Nanobody substitutions against an SRPBCC domain protein

An arginine, set among leucines and aromatic side chains, was the most distinctive residue of the site on this target, an SRPBCC domain-containing protein from Terriglobales.

Target sequence: MGTATAPKAQQNLQVLEVVREVEIAASIDIVFETVLEQLGPMLSCGEDAPLLDMKLEAWPGGRWFRDLGNGAGHLWGHVQAIRPPELLELHGPMFMSAAATSHVQFRLQEVDGLTRLDFSHRAMGLIPLELQDGVDVNQGWTNYFAKLRGCVDKRLKP

Starting nanobody: EVQLLESGGGLVQPGGSLRLSCAASGFIYDDDILSWVRQAPGKGPEWVSGIDVFGDRKYYADSVKGRFTISRDNSKNTLYLQMNSLRAEDTAVYYCARHSEYQLFFGLAYRGQGTLVTVSS

All structures were computed, and each change in binding reflected a prediction model's assessment of the interface rather than a measurement. Numbering ran sequentially along each chain, without an antibody scheme.

In the starting model, that arginine, target R66, formed salt bridges with binder D52 in CDR2 and E101 in CDR3. Binder Y102, F105 and F106 lay against largely hydrophobic parts of the site. Each step altered the parent sequence, meaning the best design up to that point.

Step 1. With D to A at position 52 and R to K at position 57, both in CDR2, the binder was predicted to grip the target better. Position 52 gave up its salt bridge to target R66. Position 57 traded a backbone hydrogen bond to target D67 and packing against L68 for a salt bridge to target D53. The new charge pair may have compensated, but neither substitution was tested alone. Both were carried forward.

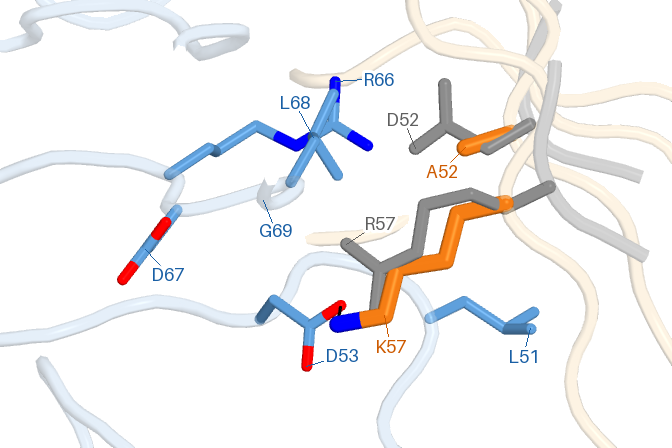
D to A at 52 and R to K at 57, with old side chains gray, new ones orange, and target residues including D53, R66 and D67 blue. Dashes in these pictures mark polar contacts in a single prediction; the text follows the consensus of the predictions, so the two can differ.

Step 2. If F to G was made at position 106, the model had the binder binding far worse. This CDR3 ring had rested against target F95, G140 and W141, with a backbone hydrogen bond to N143. Glycine only grazed target N143 and K147, and the binder shifted, suggesting that the ring had been a hydrophobic anchor. F106 was kept.

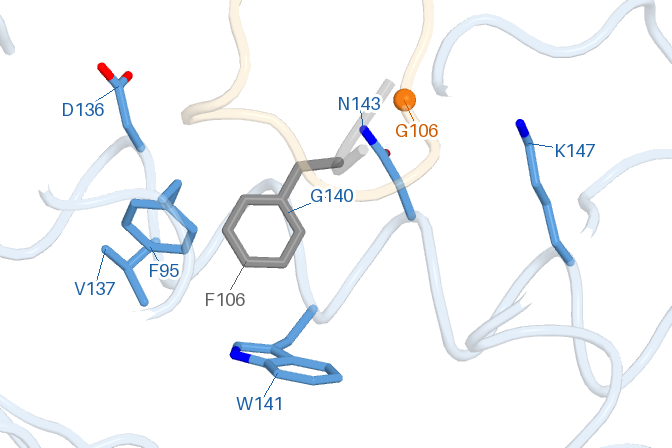
F to G at 106, beside target F95, G140, W141 and N143.

Step 3. What L to P at position 108 did to predicted binding was reduce it. The CDR3 leucine had leaned on target D136, whereas proline made no lasting contact. Lost packing was a plausible cause, as was proline's restriction of the backbone. The parent sequence stood.

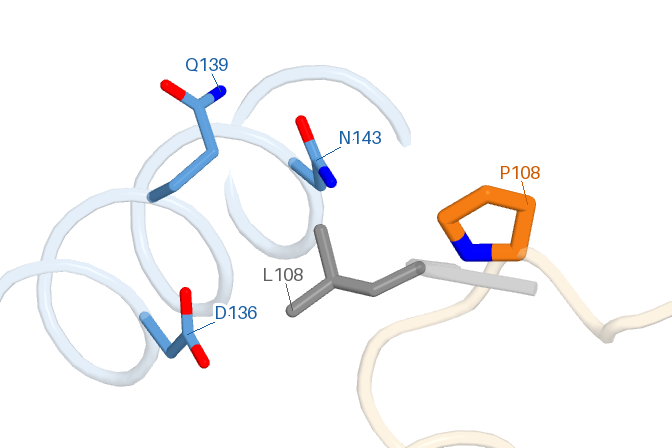
L to P at 108, near target D136, Q139 and N143.

Step 4. Against the parent sequence, G to V at position 50 and Y to L at position 102 were predicted to make a poorer binder. In CDR2, valine gained packing against target L51, although binder Y59 lost it. In CDR3, leucine still met target F95 and L131 but lost tyrosine's contacts with E130 and D136, including the hydrogen bond to D136. The missing hydroxyl may have mattered, though the two effects were not separated. Neither was retained.

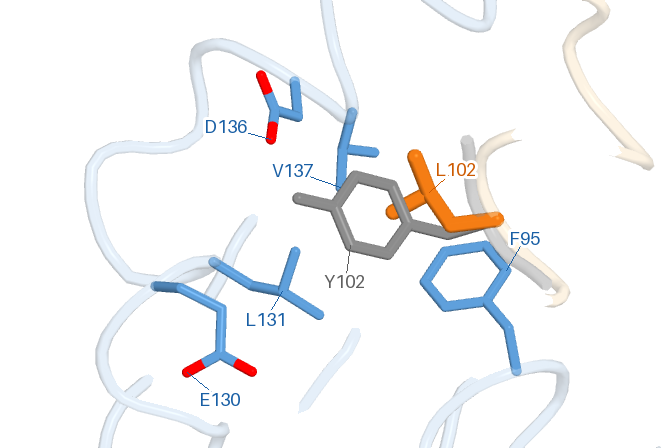
Y to L at 102, among target F95, E130, L131 and D136.

Step 5. With G to P at position 55, the binder's modelled grip improved. The CDR2 glycine had only brushed target A72, while proline packed against target L68, taking over that contact from binder F54. A small nonpolar side chain probably suited the leucine surface, and proline may also have steadied the turn. This variant became the parent sequence.

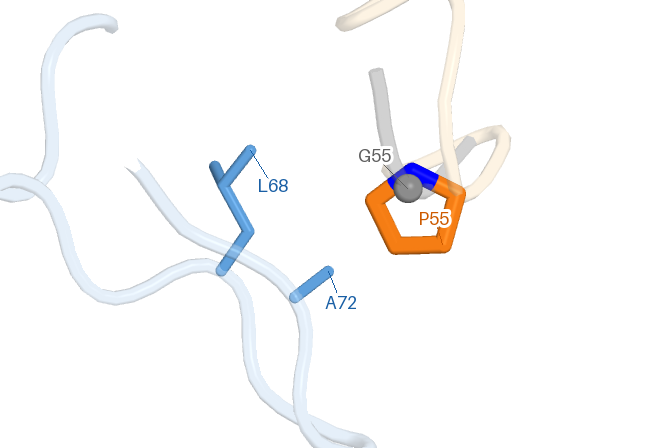
G to P at 55, with target L68 and A72.

Step 6. If S to T was made at position 100, the binder was expected to bind about equally well. Neither side chain at this CDR3 position consistently reached the target, so the added methyl group apparently had nothing to engage. Serine stayed.

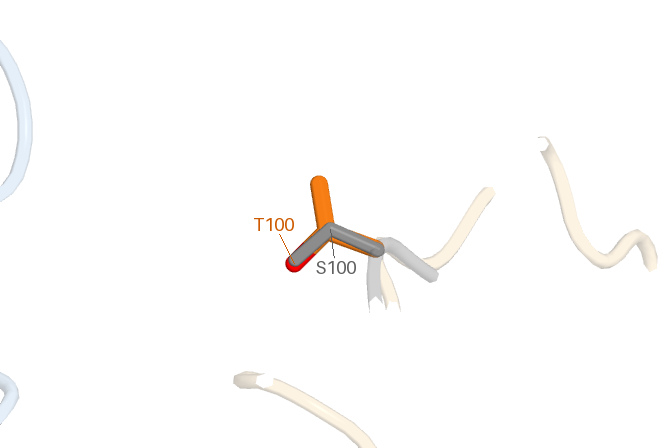
S to T at 100, with no target residue close enough to draw.

Step 7. What Y to H at position 59 and F to R at position 106 did to computed binding was reduce it sharply. Binder Y59, in CDR2, had covered target P50, L51 and D53 and hydrogen-bonded to D53, while binder F106 had met target F95, V137, G140 and W141. The variant could not be placed reliably, so its contacts were unknown. A charge in that hydrophobic patch was a likely liability, but the shorter ring at 59 may have shared the blame. Both were dropped.

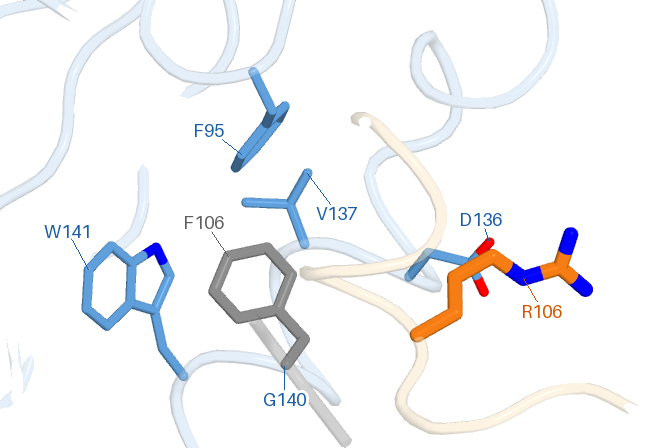
F to R at 106, laid onto the earlier design's pose beside target F95, V137 and W141.

Step 8. Against the parent sequence, A to E at position 52 and F to L at position 54 were predicted to leave a weaker binder. Glutamate restored a CDR2 salt bridge to target R66 and packed against L68. Leucine lost the ring's contact with target A72, and binder I33 and Y59 lost packing against target L51 and D53, respectively. The added salt bridge apparently did not offset these losses, and the pair was discarded.

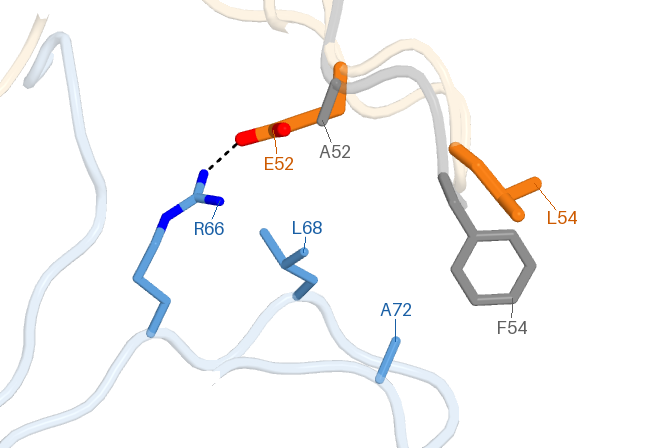
A to E at 52 and F to L at 54, near target R66, L68 and A72.

Step 9. With P to A at position 55 and L to F at position 108, the binder held the target better in the prediction. Alanine preserved the contact with target L68, so that contact did not require proline. Phenylalanine kept leucine's packing against target D136 and Q139 and extended it to G140. Broader coverage of this helix was a reasonable explanation, although neither substitution was isolated. Both entered the parent sequence.

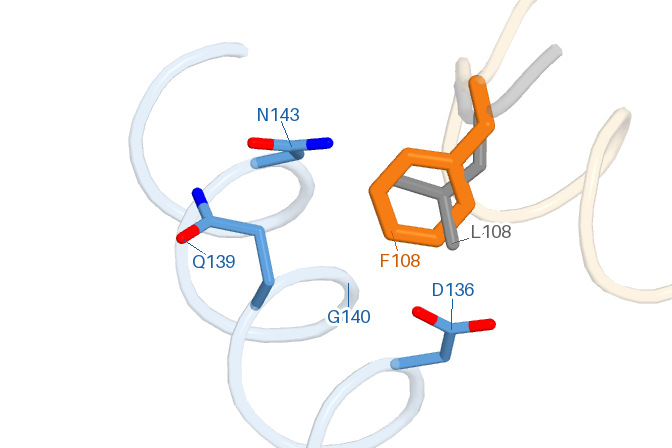
L to F at 108, alongside target D136, Q139 and G140.

Step 10. If E to V at position 101 and Y to I at position 102 were made, predicted binding was far worse. Valine retained packing against target L52 and W76 but lost the salt bridge to R66 and hydrogen bonds to H74 and W76. Isoleucine touched target D136 without hydrogen-bonding to it. The binder moved, and its F105 lost contact with target W76 and W141. The lost polar bonds may have held CDR3 in register. The parent sequence was kept.

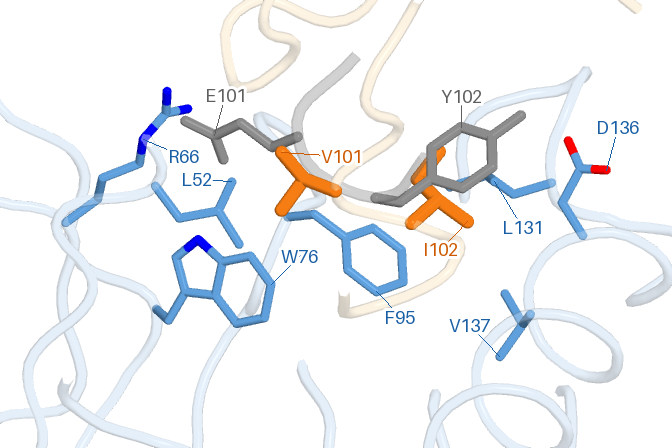
E to V at 101 and Y to I at 102, with target R66, W76, F95 and D136.

Step 11. What Y to G at position 29 did to modelled binding was essentially nothing. This CDR1 position had no stable target contact before or after, which probably explained why losing a whole ring was tolerated. Binder F105 gained contact with target F95 without evident benefit. The substitution was not adopted.

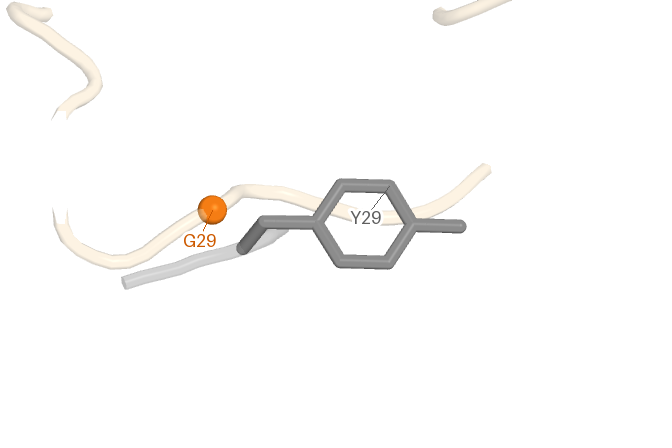
Y to G at 29, with no target residue within drawing range.

Step 12. Against the parent sequence, Y to G at position 29 with I to V at position 33 was predicted to leave binding about unchanged. Position 29 remained free of the target, and valine, also in CDR1, met target L51 as isoleucine had. New hydrogen bonds from binder D31 to target R66 and S97 brought no clear gain. Neither substitution was carried forward.

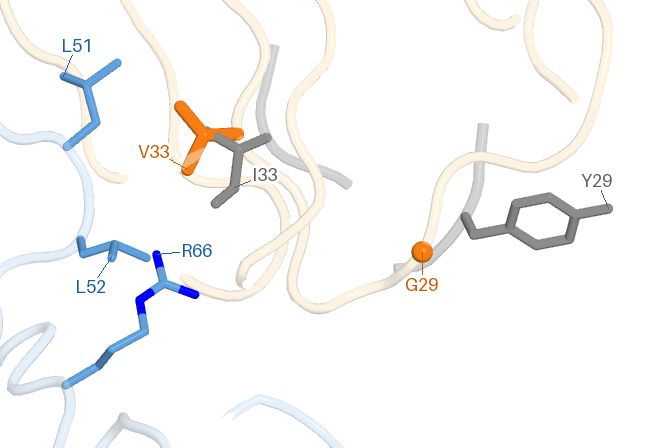
I to V at 33 and Y to G at 29, with target L51, L52 and R66.

Step 13. With E to I at position 101, the binder's computed grip was far worse. Isoleucine still lay against target L52, R66 and W76 but could form neither the salt bridge nor the hydrogen bonds. Binder Y102 and F106 also lost their hydrogen bonds to target D136 and N143. This single substitution suggested that packing could not replace the carboxylate, and E101 stayed.

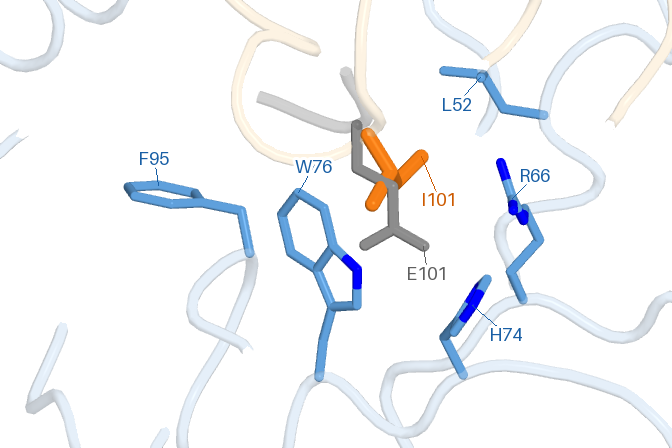
E to I at 101, among target L52, R66, H74 and W76.

Step 14. If I to V at position 33 and D to G at position 56 were made, the binder was expected to bind about as well as before. Valine again maintained contact with target L51, and position 56, in CDR2, had no persistent partner on the target in either form. The parent sequence remained in place.

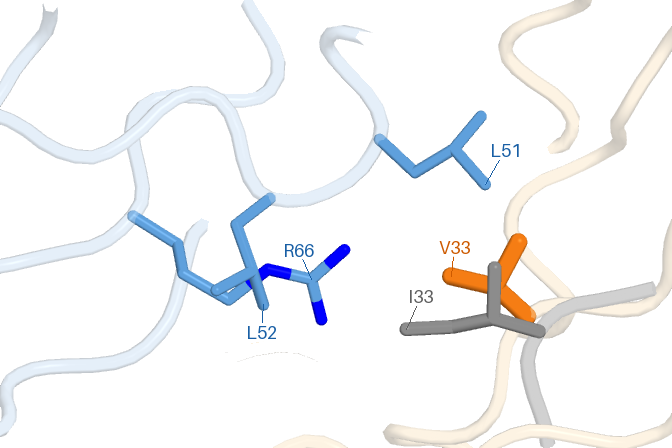
I to V at 33, near target L51, L52 and R66.

Step 15. What Y to M at position 59 and G to A at position 107 did to predicted binding was lower it. Methionine kept contact with target L51 but lost P50 and D53, including the hydrogen bond. Alanine, in CDR3, only skimmed target N143 and K147. The contacts pointed toward the loss of tyrosine, though an effect of alanine on the loop could not be excluded. Both were set aside.

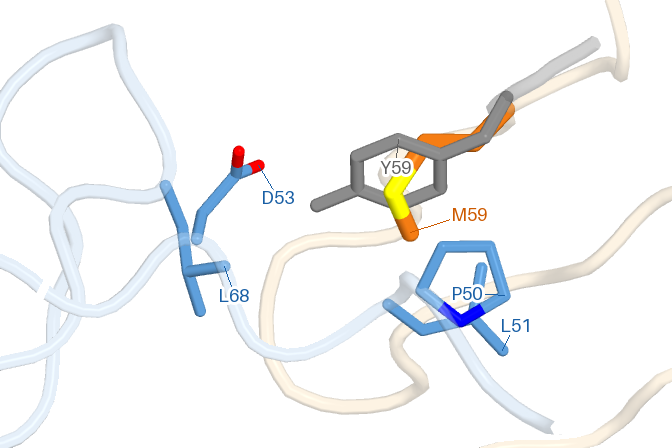
Y to M at 59, beside target P50, L51 and D53.

The best design overall came from step 9 and carried D to A at 52, G to A at 55, R to K at 57 and L to F at 108. It was predicted to bind far better than the starting nanobody, with moderate confidence in the modelled interface.

Final sequence: EVQLLESGGGLVQPGGSLRLSCAASGFIYDDDILSWVRQAPGKGPEWVSGIAVFADKKYYADSVKGRFTISRDNSKNTLYLQMNSLRAEDTAVYYCARHSEYQLFFGFAYRGQGTLVTVSS

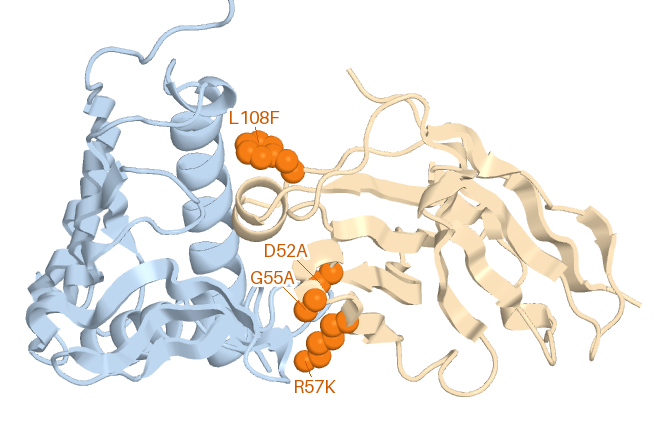
The whole final complex, with the target pale blue, the binder pale orange, and side chains that differ from the start as orange spheres.

The predictions favored a binder whose CDR3 combined polar bonds with aromatic packing. Position 101 called for glutamate, facing target R66, H74 and W76, and position 106 for a hydrophobic ring against target F95, G140 and W141. Binder F105 sat among target leucines and aromatics but was never varied.

Paired substitutions gave less direct support for tyrosines at 59 and 102, hydrogen-bonded to target D53 and D136, for lysine at 57 near target D53, and for phenylalanine at 108 along the target helix. A small nonpolar residue at 55 appeared to suit target L68, while a salt bridge from position 52 seemed dispensable. The substitutions tried at binder positions 29, 33, 56 and 100 made little difference. The predictions argued against proline at 108 and, most strongly, against making position 101 hydrophobic or removing the ring at 106.